# Designing an antibody Fv against a head-tail connector protein

The target is a head-tail connector protein from *Niameybacter massiliensis*, possibly a single domain of it.

Target sequence: MKEVKTVEDHEAEIKAYLKEHLKVEDDEDDHIITLQMKAGFAYLKNAGVKVESVKRDADNYELYKLAVFMIVGSWYENRSTVITGTISKELEHSLTSIIIQLKNVSAEVV

Starting Fv, numbered sequentially along each chain: VH: QVQLQESGPGLVKPSQTLSLTCSFSGFLLSSSAMAVGWIRQPSGKGLEWLAHIRFRRRNFYNPSLKSRLTISKDTSKNQVSLKITSVTAADTAVYFCARPLRFGLAFGDWGQGTLVTVSS VL: DIQMTQSTSSLSASVGDRVTITCRASQDIYLLLSWYQQKPGKAVKLLIYYSLLLHSGVPSRFSGSGSGTDYTLTISSLQQEDFATYFCLQHRKGVLTFGQGTKLEIK

The predicted pose of the binder on its target:
């Protein structure tokens, strides 16, 4: 028996957040939003952010959701750049300060 | 280097249609990142968002003005246009076009604005 | 729609002062707020986006903070060139609304 309820709850919350703030209709773009969201999760995880640590504080979790929104928003609004899987240098610079803060919270998990 | 420039009629009579054009340099509307918005400012007053157009997505309009607004693009001319129908003196303002940041919704690049006066 | 209120329409200060300008949303906007500077006859400039991130080329004396419905722009040591009108903008729901502006004047 496998129970990954926390992961599914997290993904559902972030997806709803993305759809609301990107003002996405709830039909044909759903697949690409989900794909981009999971890619955004992977980007932050590879940068050292641990969502379980970040979720413990509502302010840090809002910052995490904002970081995901910045990544996905860039890809969603700029469809051709998603094909390459890259983010702009300007976005990377802006994310660095957010990622550093979220990494510091992640490093405190023992 | 991104630059936006508004052009408009200067003077428009009441009940007519106001047409504005935003021309760009330093980026292409056909590129994947592009959205452009229109904002206006009546003399001595604040800023009011009117509309924005997104690359291959639906346009967004200020709901209070939606029935009178049309935003469109011409990618071959690298231009975005705004039309406002049935104008009144309340539409007298400086009109700006602006471009959002590539990764966000904030307006990072603005034109200098063009004054449009609605007067008999 | 989300209404944005800048309760102070005009603020007087001296060079070197620490100045705060506030903006309140009628409902939660989840950090989706930006700050702009306008001087007469000049193009509007973006200062802060996503409530807290400094736009390229903006001096580090500018900072943004807040959450939920309450947001602030801070100028840590006011300079001569900072006398201008400041606007907030929310972009949570795709319908964008500006605050009415706060004019910062020399005392």

All structures and binding effects described here are computed, not measured.

## The light-chain loops and their heavy-chain neighbours

When you put light-chain Lys93 to Asp into the starting binder, predicted affinity falls sharply. The lysine, in CDR-L3, only grazes target Glu20 and Lys23. An acid may be repelled by Glu20, but the mutant cannot be placed reliably on the target, so this remains an inference.

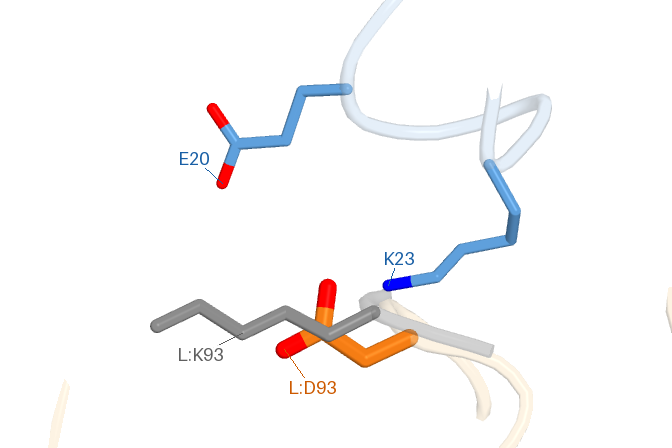
Light-chain Lys93 to Asp beside target Glu20 and Lys23, with the old side chain gray, the new one orange and the target's residues blue. Throughout, dashed lines are the polar contacts of just the one model drawn; the text counts only contacts that most of the models share.

With light-chain Leu31 to Tyr, the binder is predicted to hold the target much less firmly. This CDR-L1 leucine rests against target Leu66. No dependable model shows where the tyrosine goes, so the contacts leave the loss unexplained.

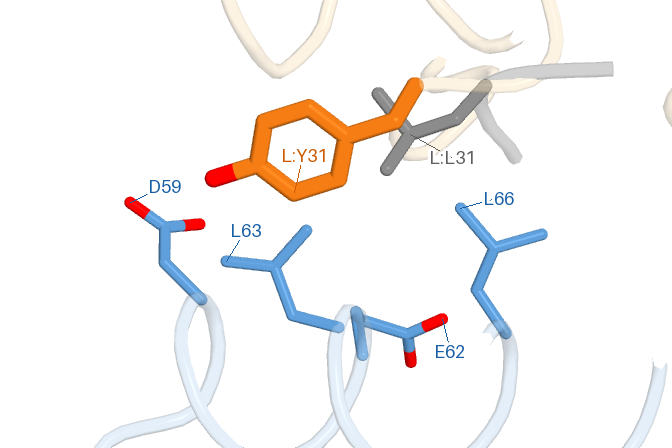
Light-chain Leu31 to Tyr near target Asp59, Glu62, Leu63 and Leu66.

The next mutant combines heavy-chain Arg54 to Lys, heavy-chain Arg102 to Lys and light-chain Arg92 to Leu. Verdict: a predicted loss. In the current lead, heavy-chain Arg54 forms a salt bridge with target Glu77, and heavy-chain Arg102 brushes target Asn78. Light-chain Arg92 pairs with target Glu20, lies against target His21 and makes a backbone hydrogen bond with it. Leucine cannot keep a salt bridge, but the mutant's pose is uncertain and no single edit can be blamed.

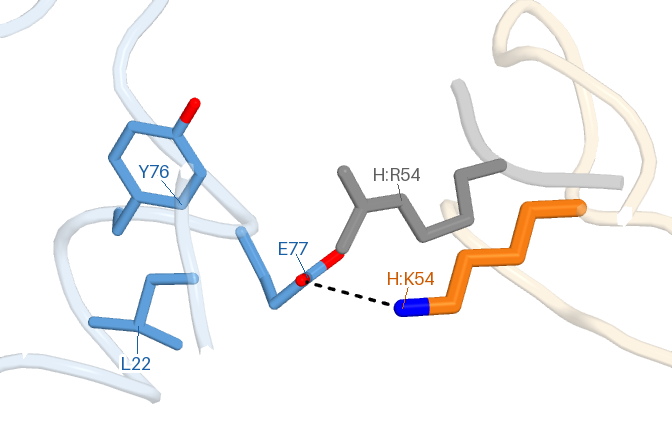
Heavy-chain Arg54 to Lys near target Leu22, Tyr76 and Glu77.

When you put light-chain Arg92 to Trp into the binder, predicted affinity drops steeply. Tryptophan gives up the charge that pairs with target Glu20, and no convincing pose emerges. In this setting, the ring apparently offers too little in return.

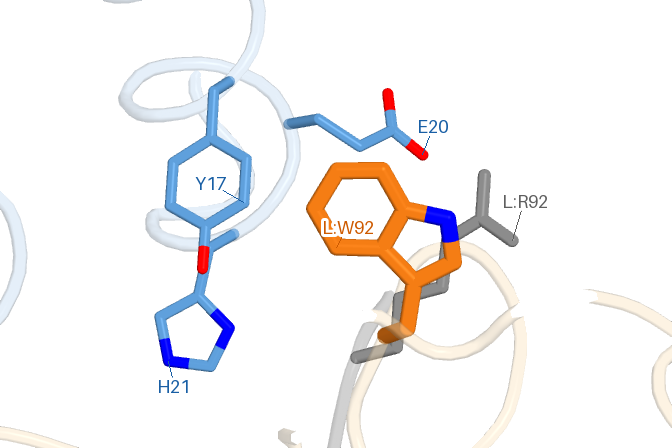
Light-chain Arg92 to Trp beside target Tyr17, Glu20 and His21.

## The heavy-chain loops and the nonpolar helical face

With heavy-chain Ser32 to Asn, the modelled grip on the target weakens. The serine, in CDR-H1, makes only glancing contact with target Glu77. A larger side chain may fit poorly here, though the mutant has no trustworthy pose to confirm it.

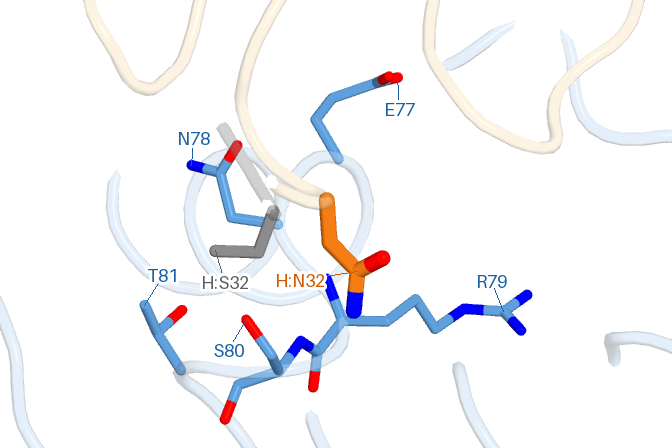
Heavy-chain Ser32 to Asn, laid onto the earlier design's pose, near target Glu77, Asn78, Arg79, Ser80 and Thr81.

Another mutant carries heavy-chain Ser32 to Val, heavy-chain Arg54 to Asn and light-chain Leu53 to Ile. Verdict: a computed loss. Asparagine cannot reproduce the salt bridge to target Glu77, and isoleucine reshapes a CDR-L2 side chain that nestles against target Met70 and Ile98. The complex is poorly defined, and these effects cannot be separated from the valine's.

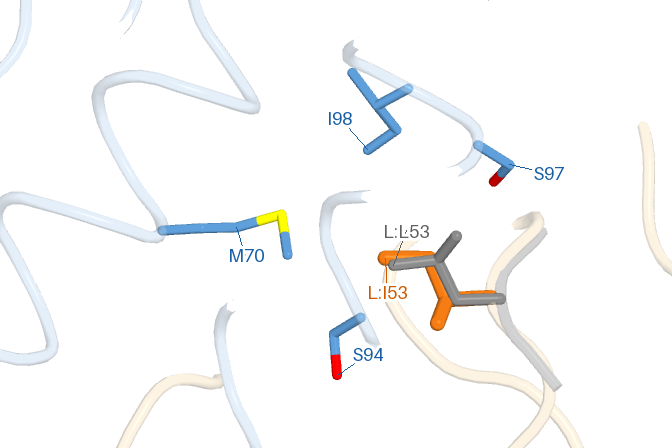
Light-chain Leu53 to Ile near target Met70, Ser94, Ser97 and Ile98.

When you put heavy-chain Ala33 to Gln, heavy-chain Phe60 to Asp and light-chain Leu32 to Gln into the binder, predicted affinity falls a long way. In the current lead, the alanine skims target Asn78, the phenylalanine lies along target Lys23, and the leucine meets target His21 and Phe69. No reliable pose remains. Making nonpolar contacts polar is a plausible cause, since polar groups are costly to strip of water.

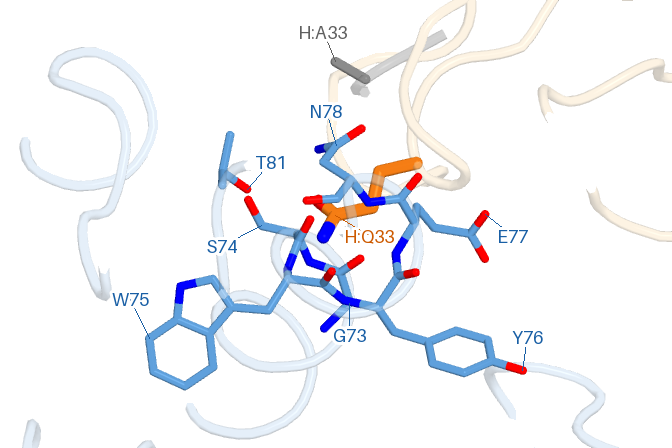
Heavy-chain Ala33 to Gln, laid onto the earlier design's pose, near target Gly73 through Asn78 and Thr81.

With heavy-chain Arg56 to Asn, light-chain Leu31 to Ile and light-chain Leu53 to Ala, the binder is expected to hold far less firmly. The arginine has no lasting target contact, whereas the leucines cover target Leu66, Met70 and Ile98. Disturbing that nonpolar cover could explain the loss, but the mutant's placement is unresolved and no edit is isolated.

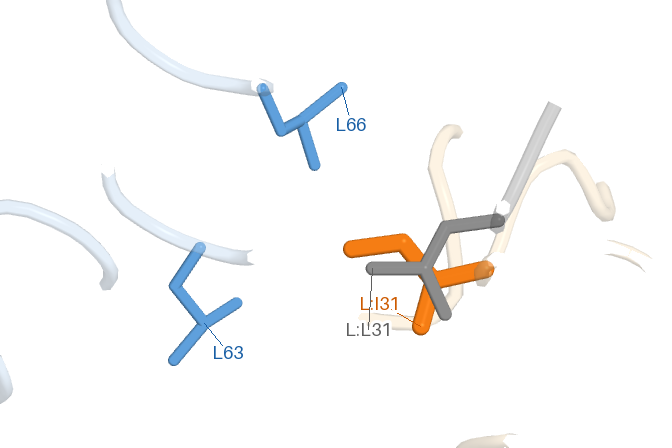
Light-chain Leu31 to Ile beside target Leu63 and Leu66.

## The CDR-H3 loop

Heavy-chain Arg102 to Asp is scored next. Verdict: a predicted gain. The arginine only grazes target Asn78, and the aspartate has no persistent partner, so the benefit appears indirect. Neighbouring heavy-chain Phe103 leaves target Glu90 and Leu91 for Leu22, Phe69 and Met70, a more nonpolar setting for its ring. Heavy-chain Arg57 also no longer sits near the like charge of target Arg79. This mutant becomes the current lead.

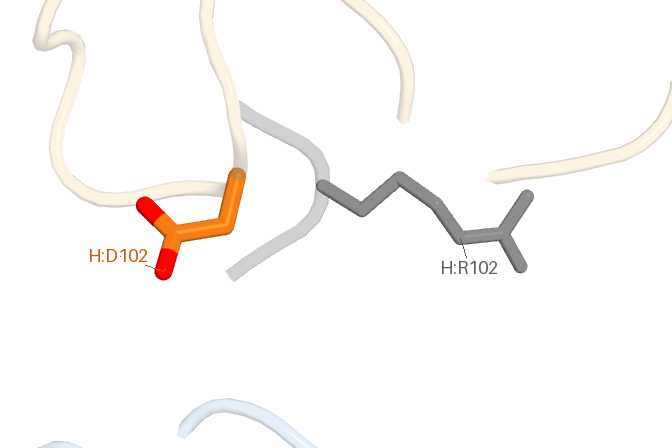
Heavy-chain Arg102 to Asp, with the old binder laid onto the new pose and no target residue close enough to be drawn.

## CDR-L1 and the surface around target His21

When you put light-chain Leu32 to Ala into the current lead, predicted affinity plunges. The leucine leans on target His21, and a methyl group is probably too short to keep that contact. The mutant yields no dependable pose.

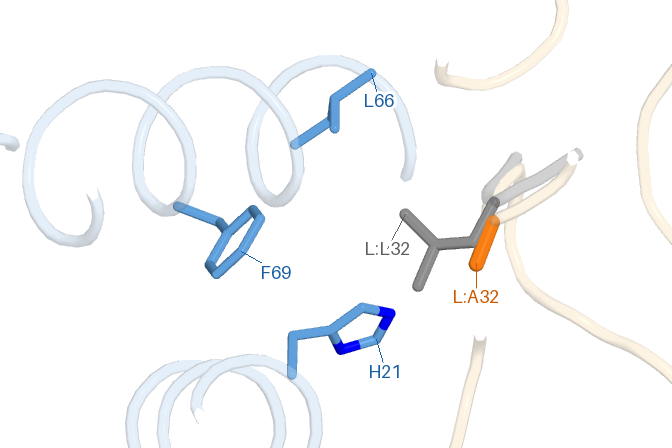
Light-chain Leu32 to Ala near target His21, Leu66 and Phe69.

With heavy-chain Ser32 to Lys, light-chain Leu31 to Phe and light-chain Leu32 to Gly, the modelled hold is much weaker. The serine just reaches target Asn78, while light-chain Leu31 now contacts target Glu62, Leu63 and Leu66. Glycine removes the side chain facing target His21, which echoes the alanine result, although the pose is uncertain and the other edits may contribute.

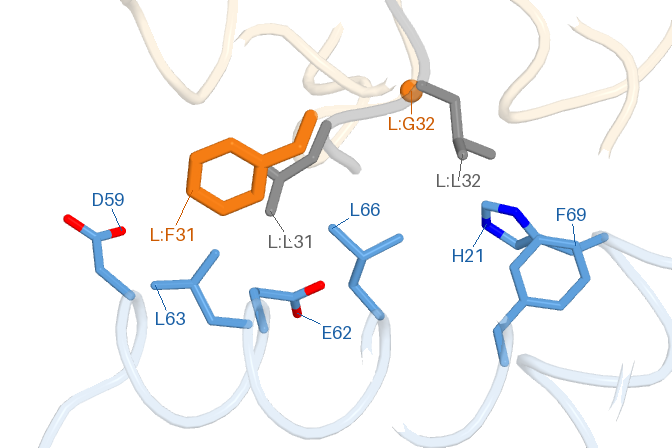
Light-chain Leu31 to Phe and Leu32 to Gly near target His21, Asp59, Glu62, Leu63, Leu66 and Phe69.

Next come light-chain Tyr30 to Ser, Leu31 to Val and Leu53 to Ile together. Verdict: a large predicted loss. Serine removes a ring from target Tyr17 and His21, valine shortens the reach toward target Leu63 and Leu66, and isoleucine alters the fit against target Ser94 and Ile98. Poorer packing is a reasonable guess, but there is no reliable model to check.

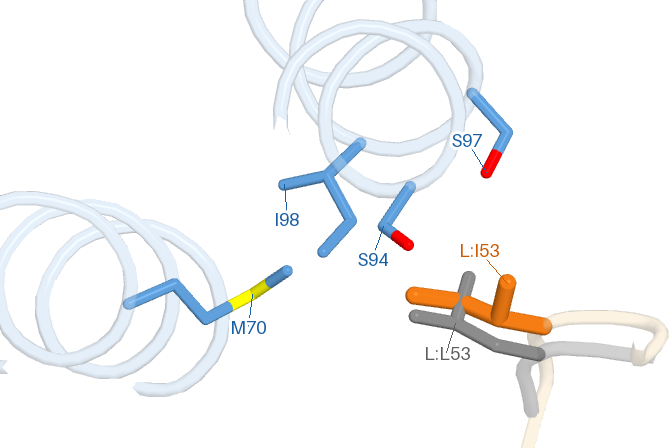
Light-chain Leu53 to Ile beside target Met70, Ser94, Ser97 and Ile98.

When you put light-chain Leu32 to Phe into the binder, predicted affinity rises sharply. Where leucine touches only target His21, phenylalanine spans target Tyr17, His21 and Phe69. Light-chain Arg92 also gains a hydrogen bond to target His21. A broad nonpolar ring seems to fill this aromatic site, consistent with the losses in mutants carrying smaller or polar residues here. This mutant is now the current lead.

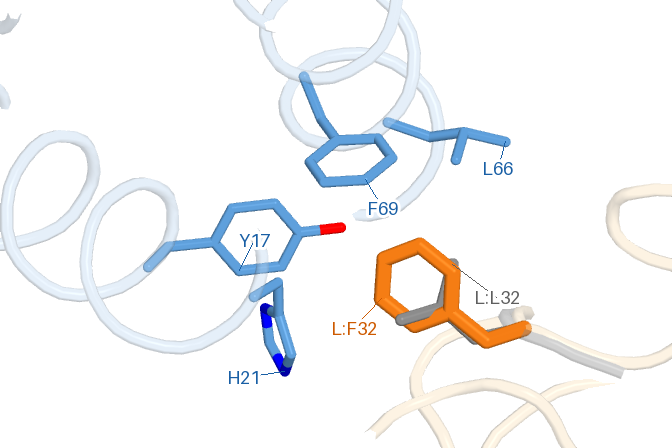
Light-chain Leu32 to Phe among target Tyr17, His21, Leu66 and Phe69.

With light-chain Leu31 to Tyr in this background, the binder is predicted to hold less firmly. The tyrosine keeps the contacts with target Glu62, Leu63 and Leu66 and adds a hydrogen bond to the backbone of target Asp59. However, light-chain Tyr30 loses target Tyr17 and His21, and heavy-chain Phe103 loses target Ser74. The local gain seems to be outweighed by packing lost elsewhere.

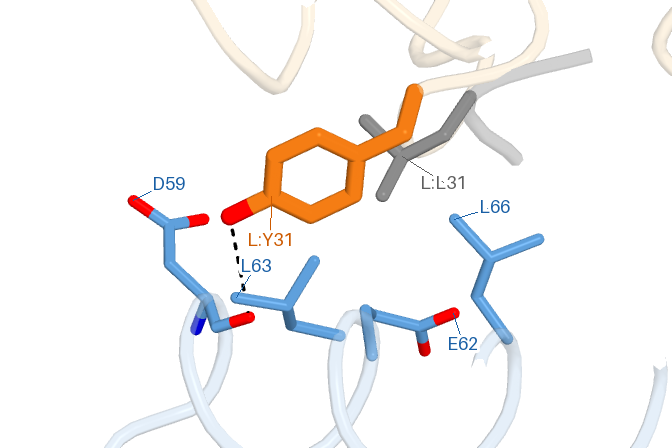
Light-chain Leu31 to Tyr beside target Asp59, Glu62, Leu63 and Leu66.

Light-chain Tyr30 to Gly, Leu31 to Tyr and Arg92 to Trp are scored together. Verdict: a predicted gain. Light-chain Tyr31 again bonds to the backbone of target Asp59. Glycine vacates target Tyr17 and His21, and tryptophan now covers both, giving up the salt bridge to target Glu20 but making a backbone hydrogen bond with His21. Some packing on target Leu63, Phe69 and Met70 is lost elsewhere.

The tyrosine and tryptophan edits each lower predicted affinity when made alone, albeit the latter in the starting design. Here, removing one ring may make room for the others, though no edit can take sole credit. All three are carried forward.

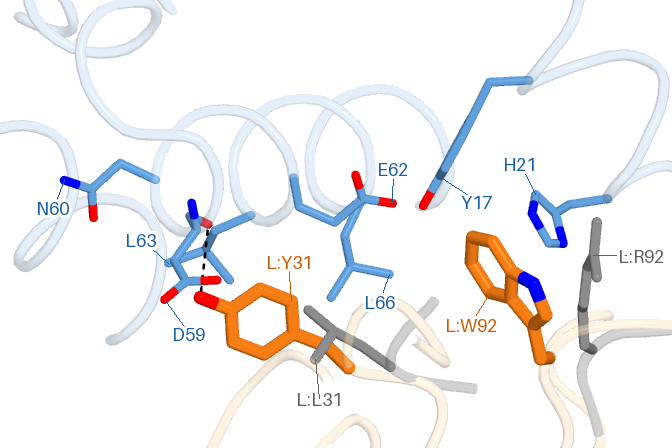
Light-chain Leu31 to Tyr and Arg92 to Trp near target Tyr17, His21, Asp59, Asn60, Glu62, Leu63 and Leu66.

## The whole interface

This last mutant is the best design overall, with a confidently modelled interface and far stronger predicted binding than the start. It carries heavy-chain Asp102 and light-chain Gly30, Tyr31, Phe32 and Trp92.

Final sequence: VH: QVQLQESGPGLVKPSQTLSLTCSFSGFLLSSSAMAVGWIRQPSGKGLEWLAHIRFRRRNFYNPSLKSRLTISKDTSKNQVSLKITSVTAADTAVYFCARPLDFGLAFGDWGQGTLVTVSS VL: DIQMTQSTSSLSASVGDRVTITCRASQDIGYFLSWYQQKPGKAVKLLIYYSLLLHSGVPSRFSGSGSGTDYTLTISSLQQEDFATYFCLQHWKGVLTFGQGTKLEIK

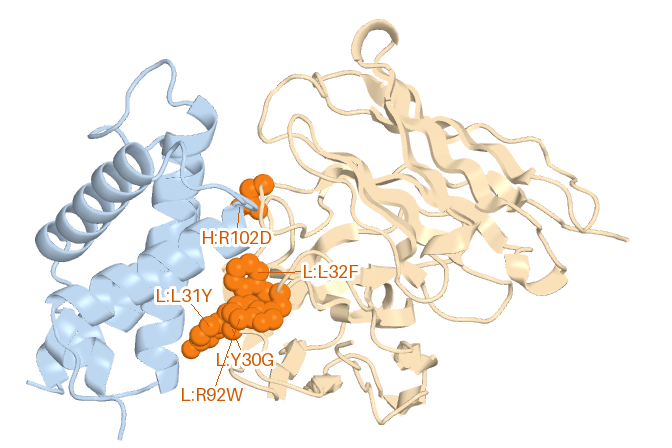
The final complex, with the target pale blue, the binder pale orange and the side chains that differ from the start as orange spheres.

The predictions favor aromatic cover for target Tyr17, His21 and Phe69, supplied by light-chain Phe32 and Trp92 and heavy-chain Phe103. Target Leu63, Leu66, Met70 and Ile98 take large hydrophobic partners, here light-chain Tyr31, Tyr50 and Leu53.

Around this core, heavy-chain Arg57 and Arg58 pair with target Glu77 and Glu25, heavy-chain Phe60 lies along target Lys23, and light-chain Lys93 rests against target Glu20. Hydrogen bonds join heavy-chain Ser32 to target Glu77, light-chain Tyr49 to target Ser94, and light-chain Tyr31 and Ser67 to target Asp59. At heavy-chain 102, aspartate is preferred to arginine.

The predictions argue against shrinking light-chain 32, placing an acid at light-chain 93 or enlarging heavy-chain Ser32. They favor Tyr31 and Trp92 on the light chain only as a set with Gly30, so large rings are best judged together with their neighbours.